The target was a DinB family protein from Paenibacillus.

Target sequence: MNKYLSSVFHQIKIAVDSVIEIINQLPETDLKSKPINDKRSYIELLSHISLICKADLLILNEASQKEMQGYYERNTLRTIEEIKKNLTMNYNELVEEFSNYSEEELFEYKESYWGVRYTRFEWLLEILSHLYHHRSQLHSYISIDFKEIKVQLFE

Starting minibinder sequence: RRRFDIDEFYRVLGDDDDDAYRAAAAFANALNNGDDEFFDSLSDESVEFLRNLLQSIIDEYPNEEVAEFAAELLEELEERLQ

Predicted starting complex, target first:
């Protein structure tokens, strides 16, 4: 893995590990609660975060809208154990796929089904940004609802 | 220039459909920035998806500001793709 990829994956891993650290401290009784009315519950937000690495990998591999809908339907996660397993598995799959790309392939343009075109490398940066967006959302909610939970967000 | 109000789409689409939000945001940003390359490169599938997404917002929120923004975006989509 080249130095550019290893640097990006180091930062993605920090997000993955910090989310797992939060998950390991969450009481089971509150996972179906909603931190904000009319928004995702904690279990729904955590399920979404756990899928990002795979969902965005499918999108950058030019999955259609119909294919993505099917993916989300097949991957409705209901338990902390499923969420942690999928977060780790999807991260590992992302690393494996990007490790196999040549430099030429990394800079090939890929288009989402809604028309956004990035190189594969920029799609990886988008995945990093997407994970950190939702980590910030999660951390903000737990800071209010679970004040005893401590997490290392940065090295 | 005034930006299209992407935050209204986040309010309606946000946590429930990140992909739809990202799609609407990309389209509104392309309009706000005058990104003709974005529109020139849209596939027929992408055009159909965007058209249907905007129409569904218009239909589901008929008396809200978000529906007005969606209607403006749909009109711009049709004008740019003529």
């Amino acid at each position: 893995m080249n130095k550019y990829l290893s640097s990006v994956f180091h930062q993605i891993k920090i997000a993955v590990d910090s989310v797992i650290e939060i998950i390991n401290q969450l009481p089971e009784t509150d996972l179906k609660s909603k931190p904000i009315n009319d928004k995702r519950s904690y279990i729904e937000l955590l399920s979404h975060i756990s899928l990002i690495c795979k969902a965005d990998l499918l999108i950058l591999n030019e999955a259609s809208q119909k294919e993505m809908q099917g993916y989300y339907e097949r991957n409705t996660l209901r338990t902390i154990e499923e969420i942690k397993k999928n977060l780790t598995m999807n991260y590992n799959e992302l690393v494996e796929e990007f490790s196999n790309y040549s430099e030429e392939e990394l800079f090939e343009y890929k288009e989402s089904y809604w028309g956004v075109r990035y190189t594969r490398f920029e799609w990886l940066l988008e995945i990093l940004s997407h994970l950190y967006h939702h980590r910030s959302q999660l951390h903000s909610y737990i800071s209010i609802d679970f004040k005893e939970i401590k997490v290392q967000l940065f090295e | 220039r005034r930006r299209f109000d992407i935050d209204e789409f986040y309010r309606v689409l946000g946590d429930d459909d990140d992909d739809a939000y990202r799609a609407a945001a990309a389209f509104a940003n392309a309009l706000n920035n005058g990104d003709d390359e974005f529109f020139d490169s849209l596939s027929d599938e992408s055009v159909e998806f965007l058209r249907n997404l905007l129409q569904s917002i218009i239909d589901e929120y008929p008396n809200e500001e978000v529906a007005e923004f969606a209607a403006e975006l749909l009109e711009e989509l049709e004008e740019r793709l003529q």

All structures and effects on binding described here came from computational prediction, not from laboratory measurement.

## Round 1: D18E

Binder D18, in helix 2, formed a salt bridge with target R40 and hydrogen bonds with target H48, H130 and H134. Lengthening it to glutamate was predicted to be advantageous, and the substitution was kept. E18 retained the histidine bonds and rested against H130 as well as H48, although the salt bridge was absent from this model. The extra methylene probably let the carboxylate settle more comfortably among the histidines.

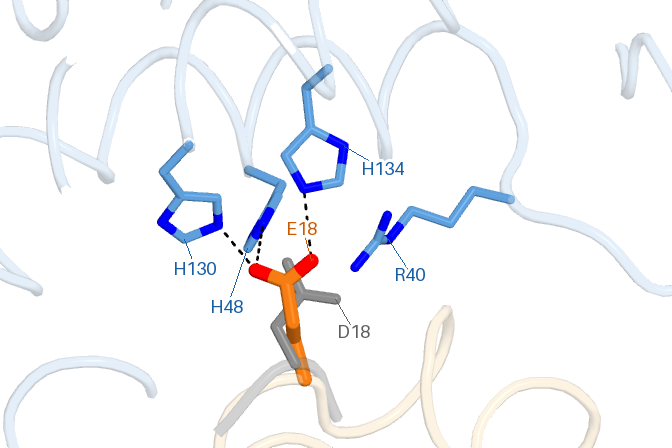
D18E is shown with the old side chain in gray, the new one in orange, and target R40, H48, H130 and H134 in blue. These views use one predicted model apiece and draw its polar contacts as dashes; a bond that most other predictions lack is treated as absent in the text.

## Round 2: S46Y

Tyrosine replaced binder S46, a helix 4 residue that hydrogen-bonded to the backbone of target Y113 and lay against target W114. This was expected to hurt badly, so serine stayed. The variant could not be placed on the target with confidence, leaving no new contacts to interpret. A bulky ring may not have fitted where serine approached the target backbone so closely.

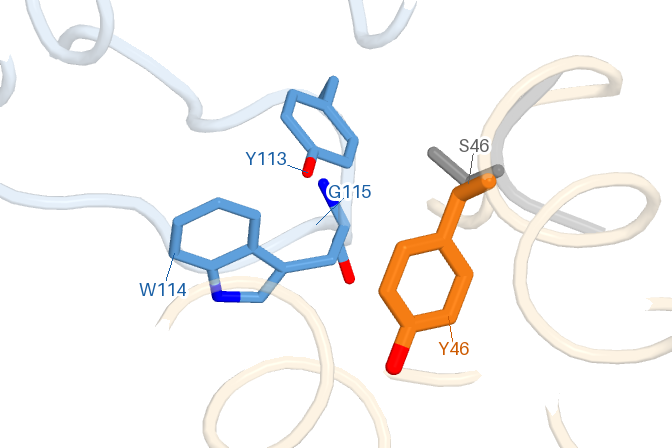
The S46Y variant is laid onto the earlier design's pose, beside target Y113, W114 and G115.

## Round 3: A23G and N63G

Two binder residues became glycine: A23 in helix 2, which leaned on target W114, and N63, a loop residue with no lasting target contact. The pair was predicted to be advantageous, and both were carried forward. G23 only grazed W114 and G63 stayed off the interface, but binder S46 gained hydrogen bonds to target E111 and the backbone of target G115. Removing the methyl group may have let this part of the target sit closer, though neither substitution was tested alone.

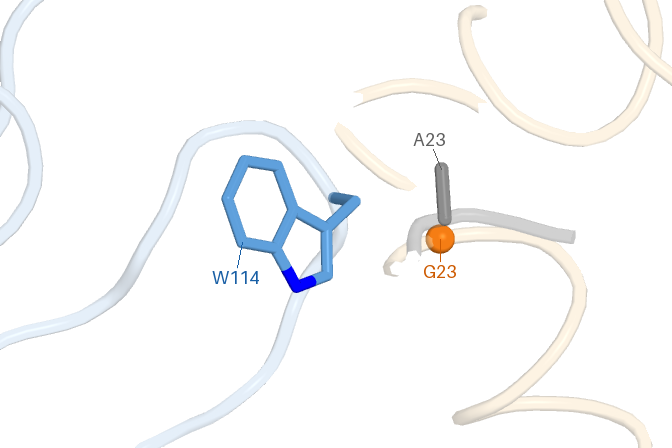
A23G is shown next to target W114.

## Round 4: G14D

In helix 1, binder G14 hydrogen-bonded through its backbone to target R40. Aspartate here was predicted to be severely damaging and was dropped. D14 made no steady contact with the target, despite the positive charges of nearby target K39 and R40. Glycine possibly allowed a close approach or a backbone shape that aspartate could not reproduce.

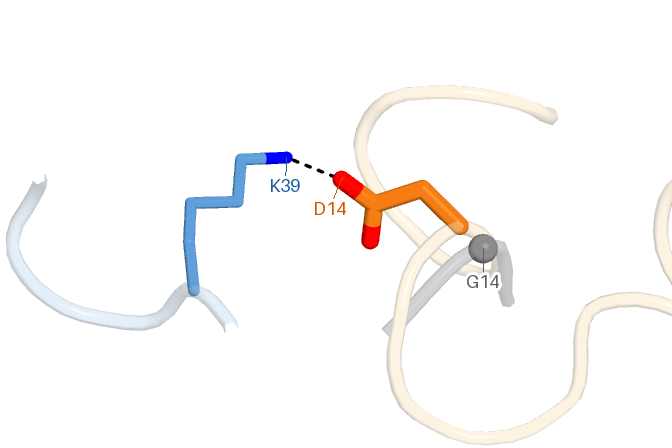
G14D is shown with target K39.

## Round 5: G23F

Binder G23, which only brushed target W114, was exchanged for phenylalanine. Relative to the best design so far, this was expected to hurt, and glycine remained. F23 lay against target Y113 and W114, while binder S41 bonded to target E111 and binder L42 reached W114. However, binder S46 lost its bonds to target E111 and G115, and binder F49 came off W114. The ring seemed to win its contacts by displacing more useful ones.

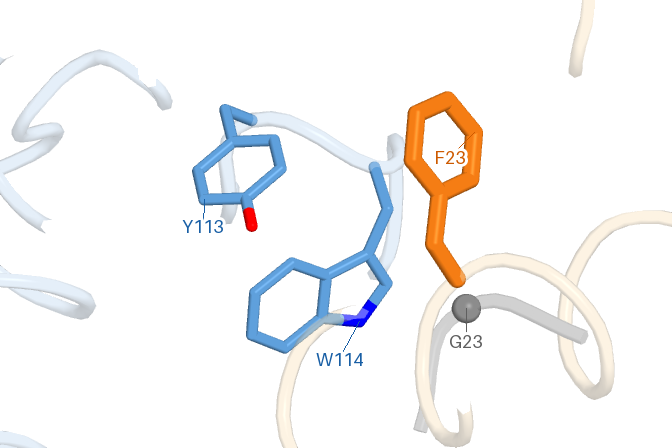
G23F appears beside target Y113 and W114.

## Round 6: L50Y

Binder L50, in helix 4, had only a glancing contact with target W114. Its substitution by tyrosine was expected to help, and the variant became the best design so far. Y50 packed against W114 and hydrogen-bonded to its backbone, so both the ring and the hydroxyl found a use. That apparently outweighed losing the bond from binder S46 to target E111 and bringing binder D19 near the similarly charged target D56.

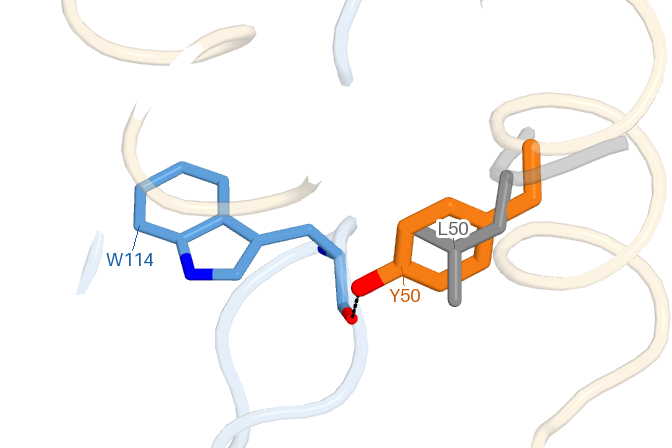
L50Y is drawn with target W114.

## Round 7: F4I

Isoleucine replaced F4, a loop residue near the binder's N-terminus that had no persistent contact with the target. The substitution was predicted to be advantageous and was retained. I4 did not engage the target either, so the contacts did not explain the result. An effect on the binder's own fold was one possibility.

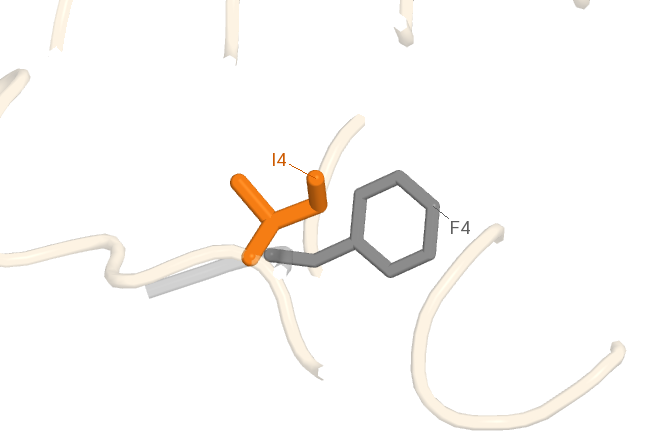
F4I is shown with no target residue close enough to be drawn.

## Round 8: Y10F

Binder Y10, in helix 1, hydrogen-bonded to target Q137. Removing its hydroxyl by changing it to phenylalanine was predicted to be damaging, so tyrosine was kept. F10 had no stable hold on the target, and the backbone bond from binder G14 to target R40 also disappeared. The hydroxyl likely helped hold helix 1 in position, which the ring alone could not do.

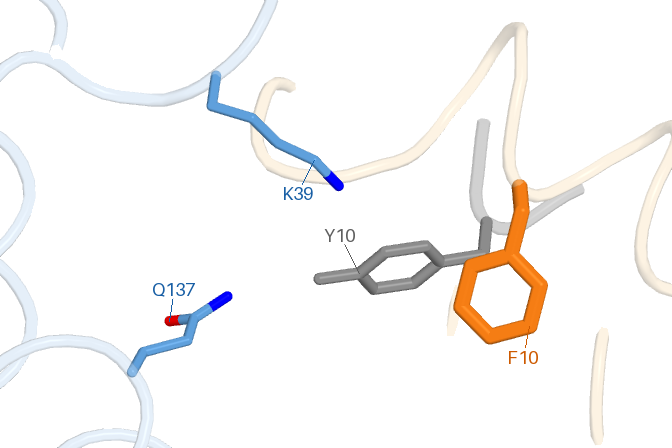
Y10F is shown near target K39 and Q137.

## Round 9: E45I

This round put isoleucine in place of binder E45, which lay against target S64 and Y113 from helix 4. It was expected to hurt and was not adopted. I45 lost those contacts and formed no lasting new ones. The shorter, branched side chain probably lacked the reach of glutamate, and its hydrophobicity may have been of little use at this partly polar surface.

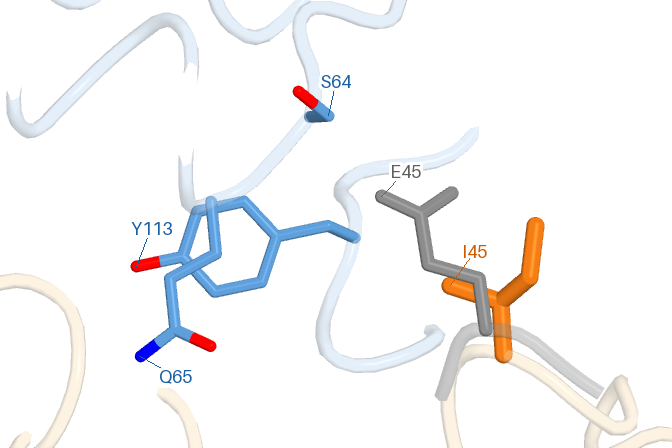
E45I appears with target S64, Q65 and Y113.

## Round 10: G23K

Lysine was tried at binder G23, where glycine made only faint contact with target W114. The substitution was predicted to be highly damaging and was discarded. K23 merely skimmed target Q65. Farther away, binder G14 and D15 lost their hydrogen bonds with target R40, and D15 left target K39. A long, charged side chain with no good partner may have shifted the whole binder.

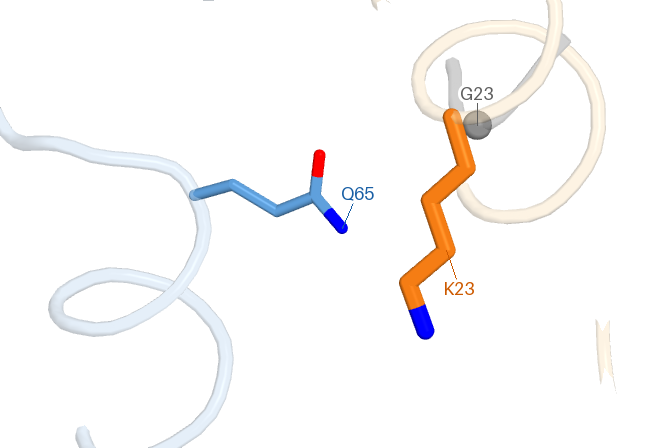
G23K is shown near target Q65, with the old binder laid onto the new pose.

## Round 11: E18Q and S43K

Binder E18 became glutamine, and binder loop residue S43 became lysine. In the best design so far, E18 bonded to target H48, H130 and H134 and also formed a salt bridge with target R40, while S43 lightly touched target E111. Together the substitutions were expected to hurt, and neither was kept.

Q18 retained only packing against H48, and K43 hardly reached target E111 and S112. Binder S46 lost its bond to target G115, and gains elsewhere, including a salt bridge from binder D15 to target K39, did not compensate. Loss of the charge at position 18 was a plausible cause, but its effect was not separated from that of S43K.

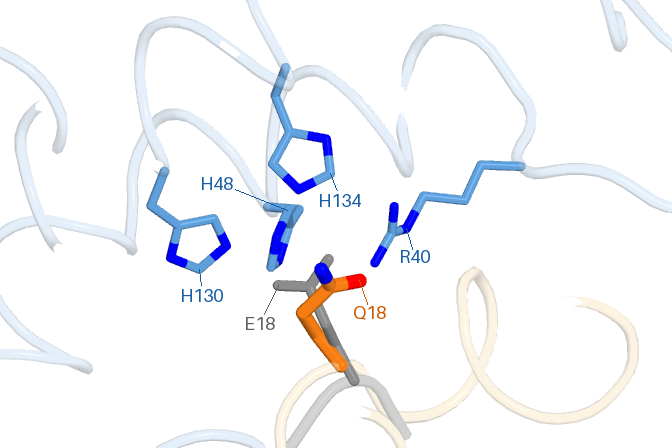
E18Q is drawn among target R40, H48, H130 and H134.

## Round 12: E18R

Arginine reversed the charge of binder E18, the partner of target R40 and the histidine cluster. This was predicted to be strongly damaging, and glutamate stayed. R18 rested on target H48 and Y72 without the former hydrogen bonds or salt bridge. Binder D19 picked up target Y113, while binder F49 lost target Q65. A large cation was presumably a poor match for a site that accommodated a carboxylate beside R40.

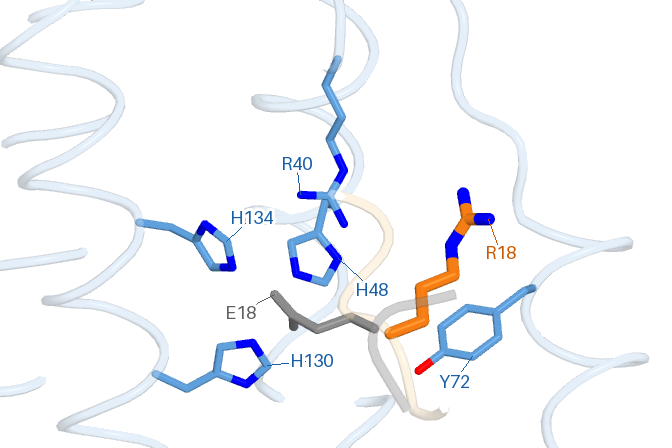
E18R is shown with target R40, H48, Y72, H130 and H134.

## Round 13: F49Q

From helix 4, binder F49 packed against target Q65, Y113 and W114. Glutamine in its place was expected to hurt considerably and was rejected. Q49 kept only the Y113 contact. Binder E45 also left target S64, and binder S46 traded its bond to the Y113 backbone for one to target E111. The broad phenyl ring likely seated helix 4 on the target's aromatic residues better than a flexible amide could.

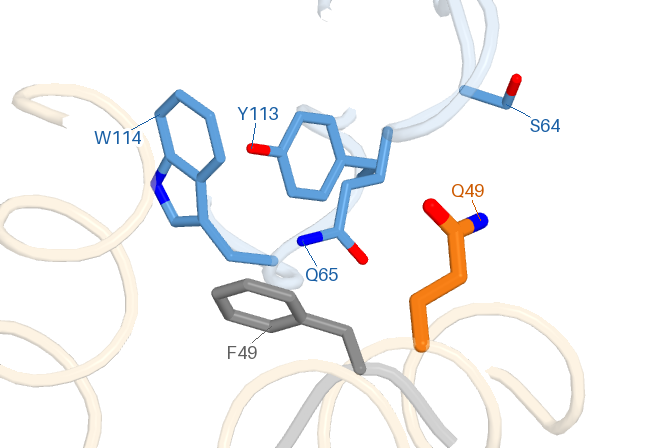
F49Q appears beside target S64, Q65, Y113 and W114.

## Round 14: G23S

Serine added a small side chain at binder G23, on the edge of contact with target W114. The substitution was predicted to be damaging, so it was set aside. S23 pressed on W114, but binder E45 lost target S64 and binder S46 lost its bond to the backbone of target G115. Taken with phenylalanine and lysine, this suggested that even a small side chain here disturbed the fit elsewhere.

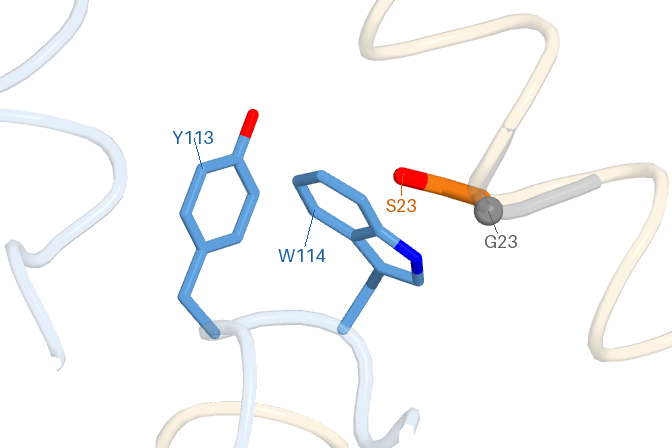
G23S is shown with target Y113 and W114.

## Round 15: E18D and F38A

Binder E18, engaged with target R40 and the histidines, went back to aspartate, while alanine replaced binder F38, a helix 3 residue that brushed target W114 and G115. The combination was expected to hurt greatly, and neither substitution was carried forward.

D18 kept the same contacts as glutamate, whereas A38 had no steady target contact. Binder G14 and D15 lost their hydrogen bonds with R40, although binder D19 and E45 gained bonds to target Y113 and Q65, respectively. Round 1 suggested some cost from the shorter acid. Removing the large ring may also have loosened the binder's own packing, but F38A was never tested alone.

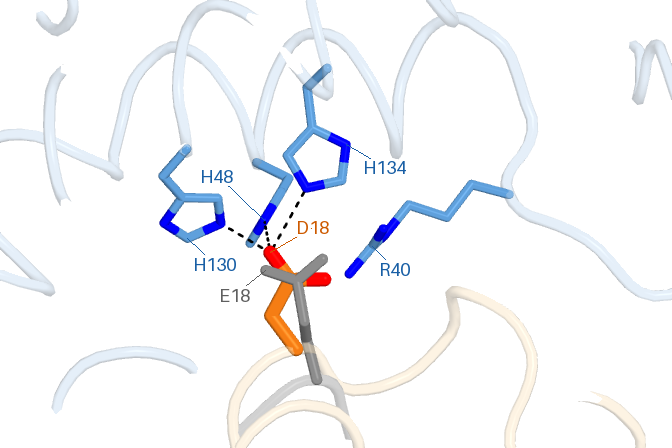
E18D is drawn with target R40, H48, H130 and H134.

## Round 16: D19F

Binder D19, in helix 2, hydrogen-bonded to target Y72 and lay against Y72 and target W114, close to the like charge of target D56. Phenylalanine here was predicted to be very damaging, and aspartate was retained. F19 contacted target I59, Y72 and W114 but could not keep the hydrogen bond. Binder E18 stopped packing against target H48, and the bonds between helix 1 and target R40 were rearranged. The added bulk and lost polar bond apparently cost more than any relief from charge repulsion.

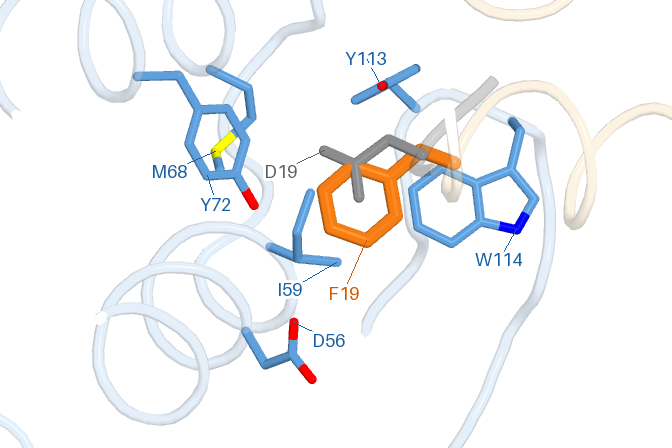
D19F is shown among target D56, I59, M68, Y72, Y113 and W114.

## Round 17: R22G

Glycine replaced binder R22, a helix 2 residue that formed salt bridges with target D56 and E126 and lay along target W114. The substitution was expected to hurt severely and was dropped. G22 scarcely touched W114, the salt bridges were gone, and the contacts of binder G14, D15 and D19 shifted. Arginine probably served as an anchor by combining charge pairing with packing, and a glycine next to G23 may also have weakened the helix.

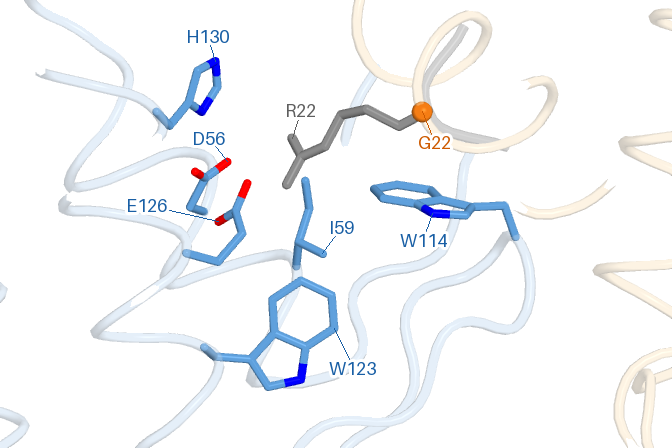
R22G appears with target D56, I59, W114, W123, E126 and H130.

## Round 18: S46Y

Tyrosine was tried again at binder S46, which by now hydrogen-bonded to the backbones of target Y113 and G115. In this background too it was predicted to be heavily damaging, and serine stayed. Y46 lay against target Y113 and W114 but made neither backbone bond, and binder E45 lost target S64. Both attempts were consistent with a tight position suited to a short hydrogen-bonding side chain.

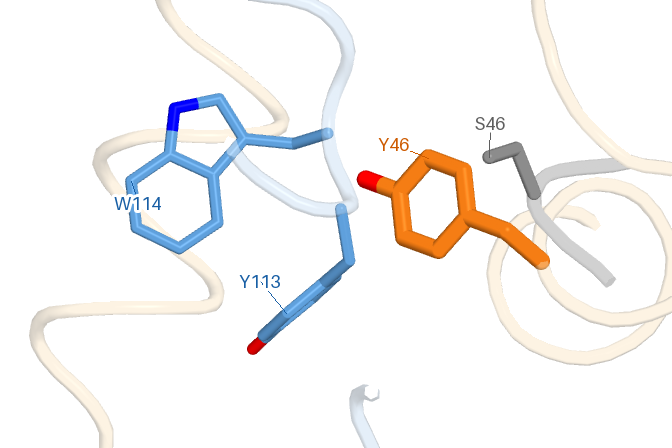
S46Y is shown beside target Y113 and W114, with the old binder laid onto the new pose.

## Round 19: L42F and Y50Q

Binder L42, a loop residue that grazed target W114 and G115, became phenylalanine. Binder Y50, which packed against W114 and bonded to its backbone, became glutamine. The pair was expected to hurt substantially and was not kept. F42 rested on G115, while Q50 preserved the backbone bond but lost the packing. Binder E18 also stopped packing against target H130. The hydrogen bond may have been insufficient without the tyrosine ring, though crowding by F42 could equally have contributed.

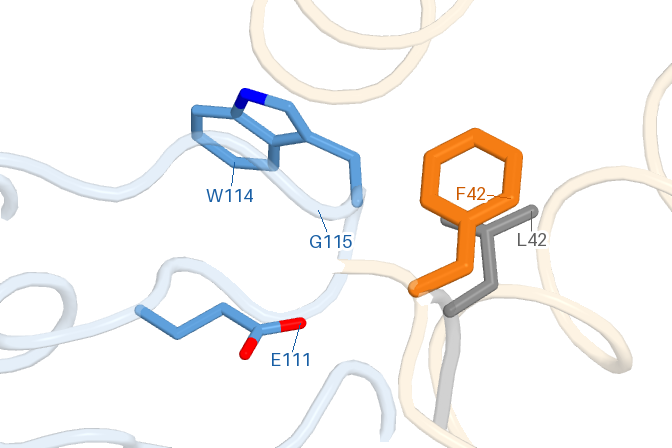
L42F is drawn with target E111, W114 and G115.

## The best design

The best design overall came from round 7 and carried F4I, D18E, A23G, L50Y and N63G. Together these were predicted to be highly advantageous relative to the start, and the interface was modelled with confidence.

Final sequence: RRRIDIDEFYRVLGDDDEDAYRGAAAFANALNNGDDEFFDSLSDESVEFYRNLLQSIIDEYPGEEVAEFAAELLEELEERLQ

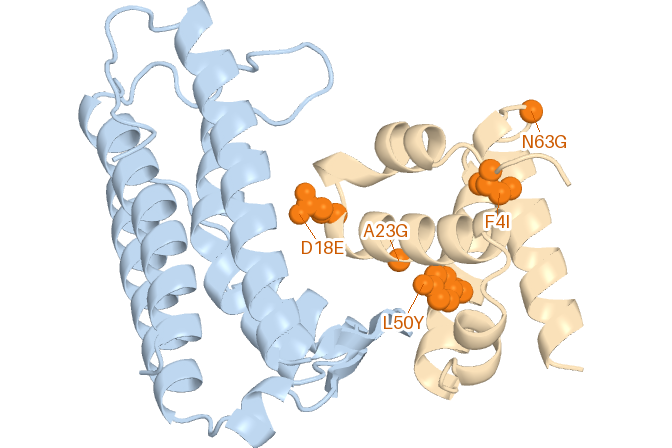
The whole final complex is shown with the target in pale blue, the binder in pale orange, and the side chains that differ from the start as orange spheres.

## What this target wants from a binder

On binder helix 2, the predictions favored charged side chains with specific partners. Position 18 did best as glutamate, facing target R40, H48, H130 and H134, while aspartate fared less well and arginine much worse. Position 22 called for arginine to bridge target D56 and E126, and position 19 preferred aspartate, bonded to target Y72, over an aromatic ring.

Around target Y113, W114 and G115, the predictions favored aromatic residues at some positions and very small ones at others. Binder F49 and Y50 supplied the packing, with Y50 also bonding to the target backbone. A small serine suited position 46, glycine left room at position 23, and glutamate at position 45 reached target S64 and Y113. On helix 1, the preferred arrangement had the Y10 hydroxyl on target Q137, with G14 and the acidic D15 against target R40, although position 15 was never varied. Binder I4 and G63 lay off the interface, and the contribution of G63 alone remained unknown.

The predictions argued against adding side chains at binder positions 14 and 23, adding bulk at 19 or 46, removing the charges at 18 or 22, and giving up the ring at 49. New hydrophobic contacts were generally disfavored when they displaced the hydrogen bonds to target Y72 or to the backbone around target W114.